Fitting a Nanobody to a Burkholderia Carrier Domain

A protein surface that mixes hydrocarbon with polar and charged groups poses a double problem. A binder must cover the nonpolar side chains closely enough to exclude water, without stranding polar groups that need partners. The largely helical site considered here, on a carrier domain-containing protein from the Burkholderia cepacia complex, was of this kind: methionine, leucine and phenylalanine lay among hydroxyl groups, an amide and acidic side chains.

The target sequence was: MSNDTRDTVRTFLQGLTNRPFIDQEENLFERGLLTSLTAMAVVDWIETTFGFTVEGDDLTQANLGSIRAIAAYIDSRLTGAAPVAAGGNACATNAA

The starting binder, a nanobody, was: EVQLQASGGGLVQAGGSLRLSCAASGSDVSIDRMAWYRQSPGKERELVAKSVVGRLTYADSVKGRFTISNDAAKNTVDLQMNSLKPEDTAVYYCNAGWVEIFGLSFRRSSVWGQGTQVTVSS

Predicted starting complex, target first:
């Protein structure tokens, strides 16, 4: 996970939420920063900026719940080789 | 239930302008993504413009000619189409989207409006 991706995500979220600072580990769901409104904006921004589609099964707190998680998700999609299925994120993608 | 009403289509000469409107009604959910798509005969539906929480995106083929904007007084998302070309002839559809959060998950939902025909004659 590159520092550039993390910084890009932080800058976007701080502007979107009008917050001067968001810690990269802060849980965006529990802090009320990732509402239905801001989740739509985040997903749309990811798709537009990084050129891939966020699949329905990827819409999880594990992928989108913090700056660190979002950056890791983006980096895994951009490399194409990184196993998205590893760890807890993989469980979200295989849930039925 | 969310319902979308698209309006403003018609016949126009090349170089002319039209303004499309898309209004959402019949829903108690907040809709913060509105988009315009178009479909020409024999082609797949393509994105024209979208507005997501004030963030605007345009297809390359319409940049500089089309402008998407919110009209808070009418609760609509409008598409101003200037310098129209015969290639812009298509059925234009609006699409509204939202995310619902429940527990540690969220779901993306959307709805389509009925199309409005835009015909640009040379």
């Amino acid at each position: 996970m590159s520092n550039d991706t993390r910084d890009t995500v932080r800058t976007f979220l701080q502007g979107l939420t009008n917050r001067p600072f968001i810690d990269q580990e802060e849980n965006l769901f529990e802090r009320g920063l990732l509402t239905s409104l801001t989740a739509m904006a985040v997903v749309d921004w990811i798709e537009t900026t990084f050129g891939f589609t966020v699949e329905g099964d990827d819409l999880t707190q594990a992928n989108l719940g913090s700056i660190r998680a979002i950056a890791a998700y983006i980096d895994s999609r951009l490399t194409g080789a990184a196993p998205v299925a590893a760890g807890g994120n993989a469980c979200a993608t295989n849930a039925a | 239930e969310v319902q979308l009403q698209a309006s403003g289509g018609g016949l126009v000469q090349a170089g002319g302008s039209l303004r499309l409107s898309c209004a959402a009604s019949g829903s108690d959910v907040s809709i913060d993504r509105m988009a315009w798509y178009r479909q020409s005969p024999g082609k797949e539906r393509e994105l024209v413009a979208k507005s997501v929480v004030g963030r605007l995106t345009y297809a390359d083929s319409v940049k500089g000619r089309f402008t998407i904007s919110n009209d808070a007084a009418k609760n609509t998302v409008d598409l101003q189409m200037n310098s129209l070309k015969p290639e812009d002839t298509a059925v234009y559809y609006c699409n509204a989207g939202w995310v619902e959060i429940f527990g540690l998950s969220f779901r993306r939902s959307s709805v389509w409006g009925q199309g409005t025909q835009v015909t640009v004659s040379s």

All structures and binding effects described here were predicted by computation, and none was measured in a laboratory. Residues were numbered sequentially along each chain, without an antibody numbering scheme. Every replacement was made in the binder's recognition loops, CDR1 to CDR3, and each mutant was compared with the baseline, the best design up to that point.

The first replacement was Asp32His in CDR1. The starting design had no reliable placement on the target, so no contacts could be assigned to the aspartate. The mutant ranked higher and became the baseline. Its histidine rested against target Ser36, Leu37 and Met40. A largely uncharged ring probably suited this mostly nonpolar patch better than a carboxylate, which is costly to withdraw from water.

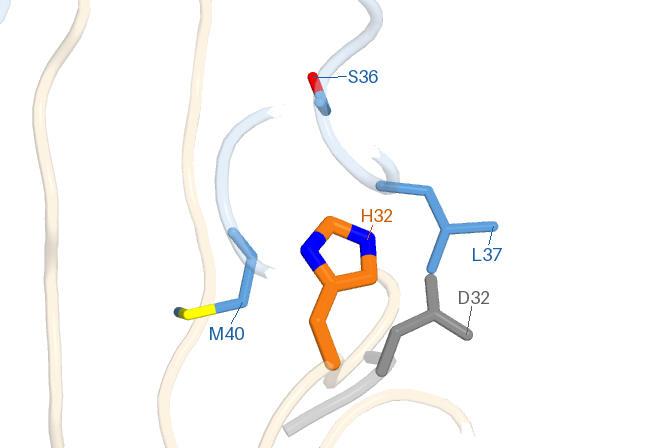
Asp32His beside target Ser36, Leu37 and Met40, with the old side chain in gray, the new one in orange and target residues in blue. In every panel, a dashed line is a polar contact in that particular model; a bond that most other predictions lack is treated as absent in the text.

Leu104Pro altered a CDR3 leucine that lay against target Gln61 and also shared a backbone-to-backbone hydrogen bond with it. The modelled interaction was essentially unchanged, and leucine stayed. Proline gave up the packing but preserved the hydrogen bond, suggesting that the main chain mattered more here than the leucine side chain.

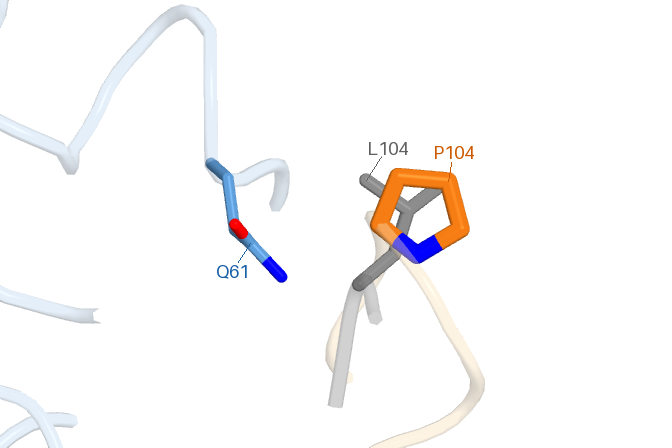
Leu104Pro beside target Gln61.

Leu104Val put a shorter, branched side chain in place of the same leucine next to target Gln61. This mutant ranked about level with the baseline and was not adopted. Again the backbone bond survived without the packing, which supported the same reading.

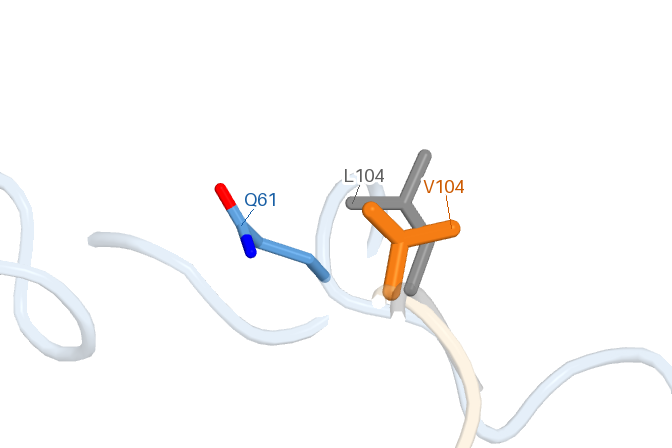
Leu104Val beside target Gln61.

Farther along CDR3, Arg108Pro replaced an arginine that leaned on target Met40, formed a salt bridge with Glu47 and donated a hydrogen bond to the backbone of Val54. The mutant ranked far lower and was discarded. It could no longer be placed reliably on the target. Proline has neither the reach nor the charge for those polar interactions, and its ring may also have distorted the loop.

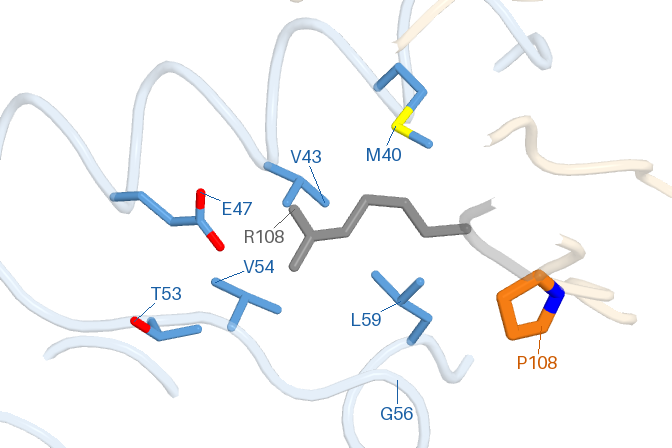
Arg108Pro with nearby target residues, including Met40, Glu47 and Val54.

Trp98Phe reduced the size of a CDR3 aromatic residue that only grazed target Met40. The modelled interaction got weaker, so tryptophan was retained. Phenylalanine made similarly faint contact, but the hydrogen bond from the backbone of binder Gly103 to target Gln61 disappeared. The larger ring may have helped to shape the loop, an indirect role that its own target contacts would not reveal.

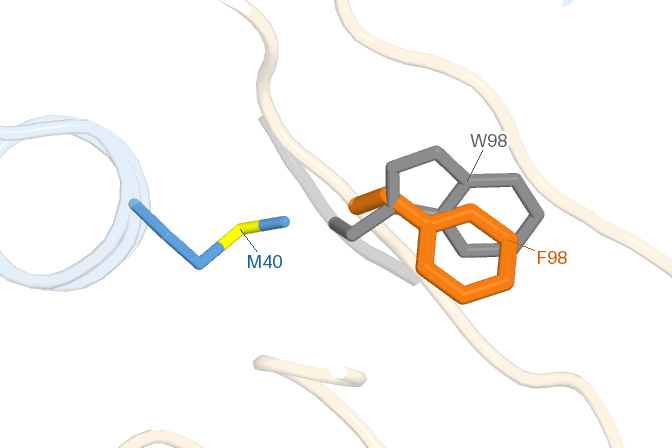
Trp98Phe near target Met40.

The adjacent glycine, also at the fringe of target Met40, was changed by Gly97Asp. The ranking hardly moved, and the baseline stood. Aspartate made fuller contact with Met40, while hydrogen bonds were lost between binder Gly103 and target Gln61 and between binder Arg108 and target Val54. The gain and the losses may have roughly cancelled.

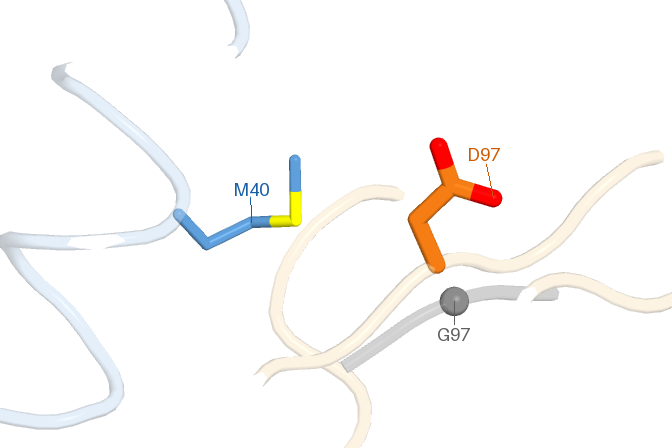
Gly97Asp near target Met40.

Val99Leu lengthened a CDR3 residue that touched target Ser36 and Met40 and made a backbone hydrogen bond to Ser36. The modelled interaction grew stronger, and the replacement was carried forward. Leucine lost that bond but reached target Ala39 as well as Ser36 and Met40.

Contacts shifted along the loop too. Binder Ser105 met target Thr60, and binder Phe106 met target Thr35 and Ser36, which binder Ile101 had left. Binder Gly103 lost its bond to target Gln61. Better nonpolar coverage of the helix plausibly outweighed the lost hydrogen bonds, although the wider rearrangement could also have contributed.

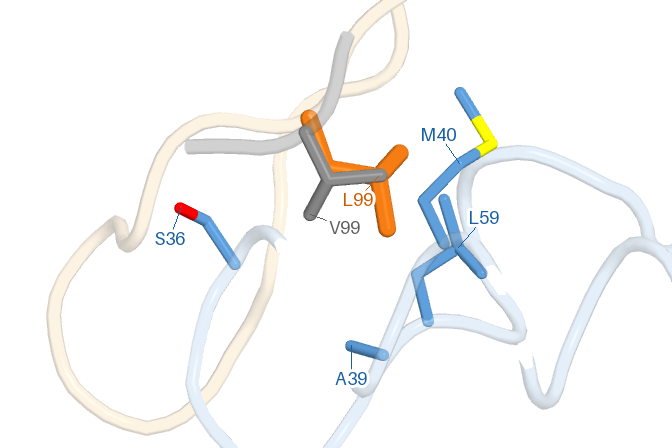
Val99Leu among target Ser36, Ala39, Met40 and Leu59.

The next mutant combined Val52Ile in CDR2 with Leu104Ile in CDR3. The valine had contacted target Met40 and Asp44, and the leucine had packed against and hydrogen-bonded to target Gln61. The pair ranked higher, and both entered the baseline. Ile52 lay on target Met40 and Ala41, while Ile104 kept only the backbone bond.

Elsewhere, binder Ile101 returned to target Ser36 and binder Gly103 regained its bond to target Gln61. Binder Phe106 took over target Thr60 from binder Ser105, leaving target Leu34 and Thr35. The extra carbon at position 52 may have improved the fit to the helix, but neither replacement was tested alone, so the credit could not be divided.

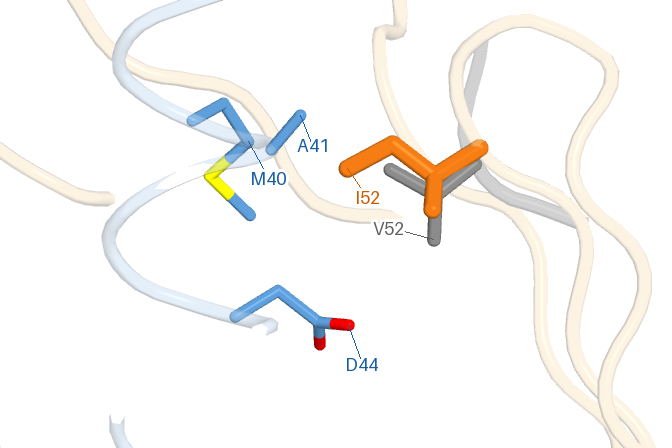
Val52Ile near target Met40, Ala41 and Asp44, with the old binder superimposed on the new pose.

Gly97Tyr and Leu99Lys were then introduced together, replacing the glycine that skimmed target Met40 and the leucine that covered target Ser36, Ala39 and Met40. This mutant fell far below the baseline and was rejected. No dependable binding arrangement emerged. Crowding by tyrosine, a lysine charge on a largely nonpolar patch, or both could have been responsible.

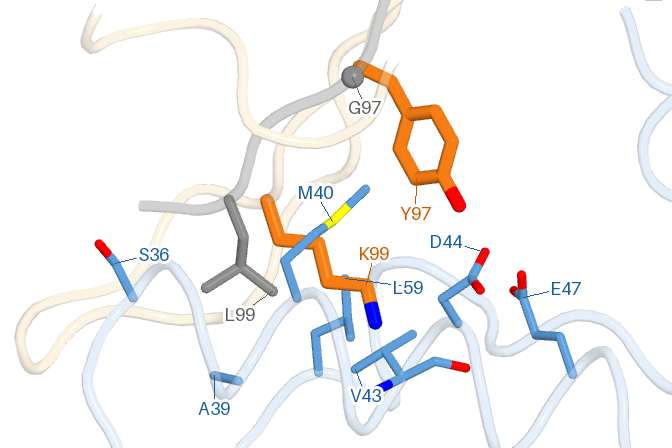
Gly97Tyr and Leu99Lys superimposed on the earlier pose, near target residues including Ser36, Ala39 and Met40.

Ile104Pro replaced an isoleucine whose link to the target was its backbone bond with Gln61. The modelled interaction weakened, and isoleucine remained. That bond persisted, but binder Ile101 lost contact with target Phe29. Since proline had been a neutral substitute for leucine in an earlier baseline, either isoleucine offered something that leucine had not, or the readjusted loop was less tolerant of a rigid residue.

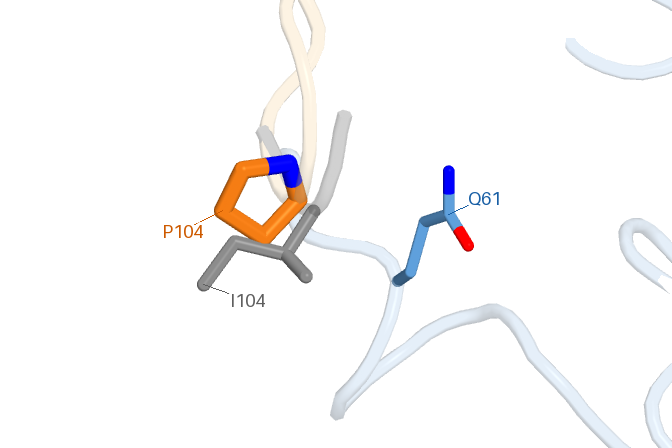
Ile104Pro beside target Gln61.

Phe106Val changed a CDR3 residue that nestled among target Phe29, Leu59, Thr60, Gln61 and Leu64, with a main-chain hydrogen bond to Leu59. The mutant ranked much lower and was dropped. Its position on the target became uncertain. Valine was probably too short to span the surface covered by the aromatic ring, which pointed to phenylalanine as an anchor.

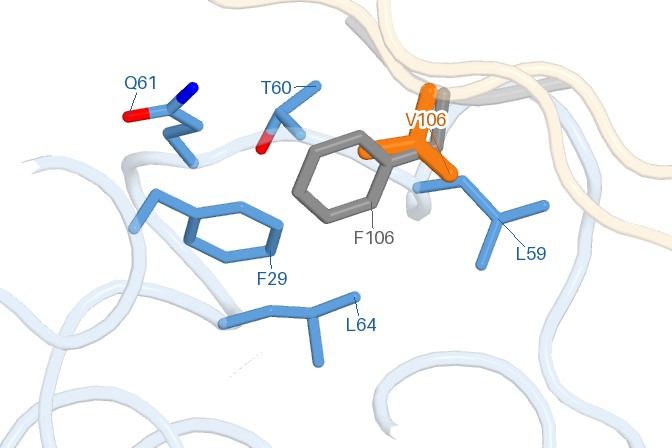
Phe106Val among target Phe29, Leu59, Thr60, Gln61 and Leu64.

In CDR2, Ile52Lys exchanged the side chain resting on target Met40 and Ala41 for a positively charged one. The result ranked far lower, leaving the baseline intact, and gave no trustworthy model of the complex. Although target Asp44 was nearby, this position apparently needed compact hydrocarbon more than a possible charge partner.

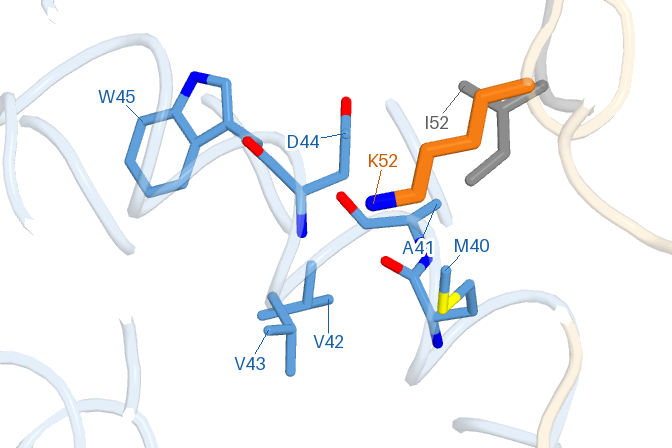
Ile52Lys superimposed on the earlier pose, near target residues including Met40, Ala41 and Asp44.

Ile52Val and Leu99Val together restored the original valines. The isoleucine had touched target Met40 and Ala41, and the leucine target Ser36, Ala39 and Met40. The modelled interaction became much weaker, and the longer side chains were kept.

The valines nevertheless retained those partners, with Val52 adding target Asp44 and Val99 a backbone bond to target Ser36. Binder Ile101, Ile104 and Phe106 gained contact with target Thr35, Gln61 and Leu34, respectively, while Phe106 left Gln61. These contacts did not explain so large a fall. Smaller side chains may have touched the same neighbors while filling the space between them less well.

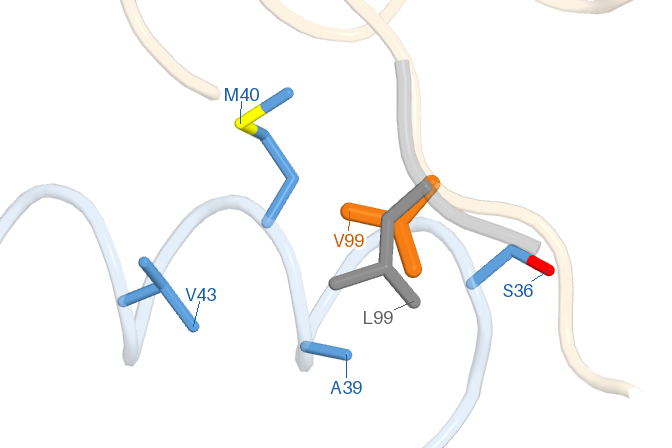
Leu99Val among target Ser36, Ala39, Met40 and Val43.

Gly97His placed a ring where glycine had only brushed target Met40. The mutant ranked lower and was set aside. Histidine packed against the methionine with no evident loss elsewhere, so the contacts did not account for the result. Strain from fitting a bulky group at the base of CDR3 was one possibility.

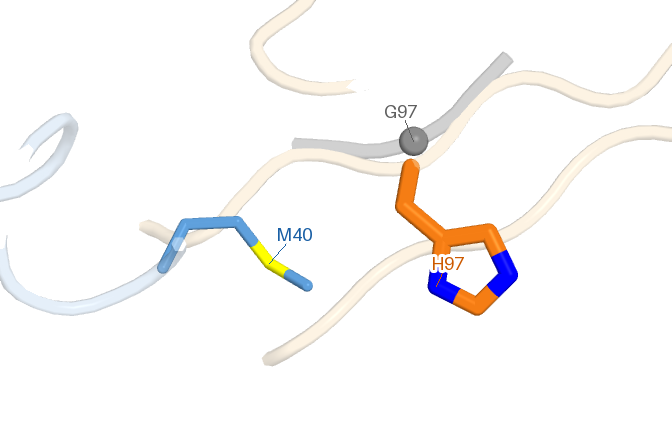
Gly97His near target Met40.

His32Ile in CDR1 was paired with Arg55Val in CDR2. The histidine had covered target Ser36, Leu37 and Met40, whereas the arginine had scarcely reached target Phe12. The modelled interaction got weaker, and neither replacement was kept. Ile32 touched only target Leu37, and Val55 had no consistent partner.

Binder Ile31 also met target Leu37, while binder Val53 moved from there to target Leu16. Binder Leu99 traded packing with target Ser36 for a backbone bond, and binder Ile101 left target Phe29. Losing the broad coverage of histidine was a plausible cause, but its effect could not be separated from that of removing arginine.

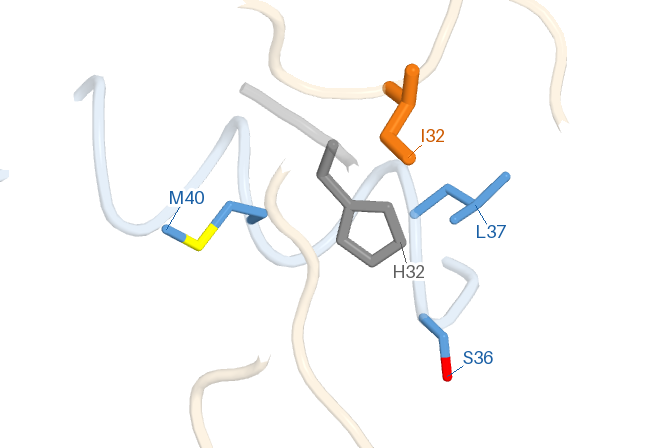
His32Ile beside target Ser36, Leu37 and Met40.

Ser105Thr added a methyl group to a CDR3 residue in glancing contact with target Leu59 and Thr60. No appreciable change in rank followed, and serine stayed. Threonine was just as marginally engaged, suggesting that the added group found little to cover.

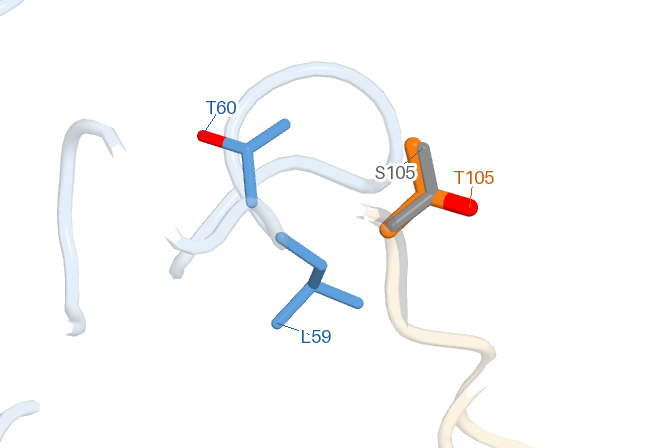
Ser105Thr beside target Leu59 and Thr60.

Gly97Ala added a methyl group to the glycine at the edge of target Met40. This mutant ranked higher and became the baseline. Alanine still made only faint contact, and binder Leu99 ceased to pack against target Ser36, so no new contact explained the gain. Alanine restricts the backbone more than glycine does, and it may have steadied the loop without the charge of aspartate or the bulk of a ring.

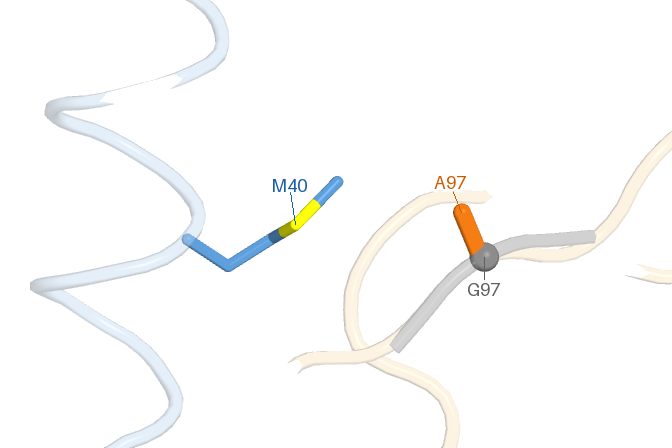
Gly97Ala near target Met40.

Arg108Lys substituted another basic residue for the arginine that engaged target Met40, Glu47 and the backbone of Val54. The modelled interaction held about steady, so arginine was retained. Lysine reproduced the packing, the salt bridge and the hydrogen bond. Taken with the proline result, this suggested a need for a long, flexible chain with a positive tip.

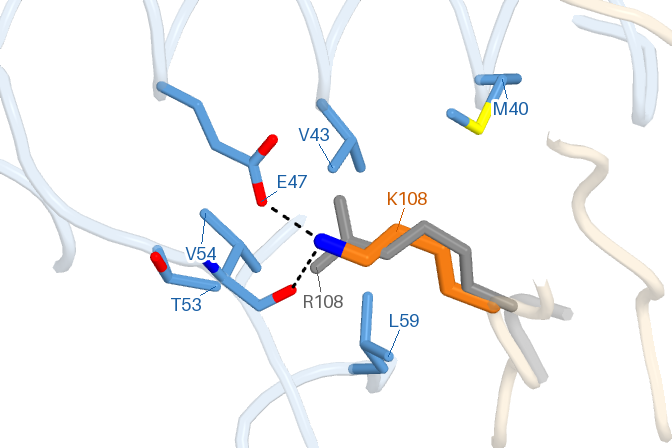
Arg108Lys with nearby target residues, including Met40, Glu47 and Val54.

The best design overall carried Asp32His, Val52Ile, Gly97Ala, Val99Leu and Leu104Ile. It ranked far higher than the starting nanobody, and its interface was predicted with confidence.

Its sequence was: EVQLQASGGGLVQAGGSLRLSCAASGSDVSIHRMAWYRQSPGKERELVAKSIVGRLTYADSVKGRFTISNDAAKNTVDLQMNSLKPEDTAVYYCNAAWLEIFGISFRRSSVWGQGTQVTVSS

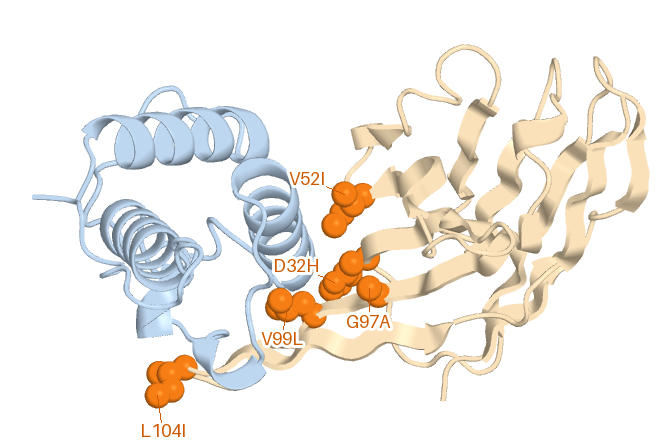
The whole final complex, with the target in pale blue, the binder in pale orange and side chains that differ from the start as orange spheres.

The predictions favored a binder that surrounded target Met40 and its helical neighbors with well-fitted, largely uncharged side chains: histidine at binder position 32, isoleucine at 52 and leucine at 99. They also favored an aromatic anchor at binder position 106, against target Phe29, Leu59 and Leu64. Positive charge belonged where it could reach the target's acids. Arginine or lysine at binder position 108 paired with target Glu47, and binder Arg33 and Lys50, which were never varied, formed salt bridges with target Asp44.

Within CDR3, the predictions preferred alanine at 97 and tryptophan at 98, probably for their influence on loop shape, while binder Gly103 and Ile104 held target Gln61 through the backbone. They argued against lysine at binder position 52, shortening 52 and 99 together, a bulky ring at 97, a small side chain at 106, and proline at 108 or in place of Ile104.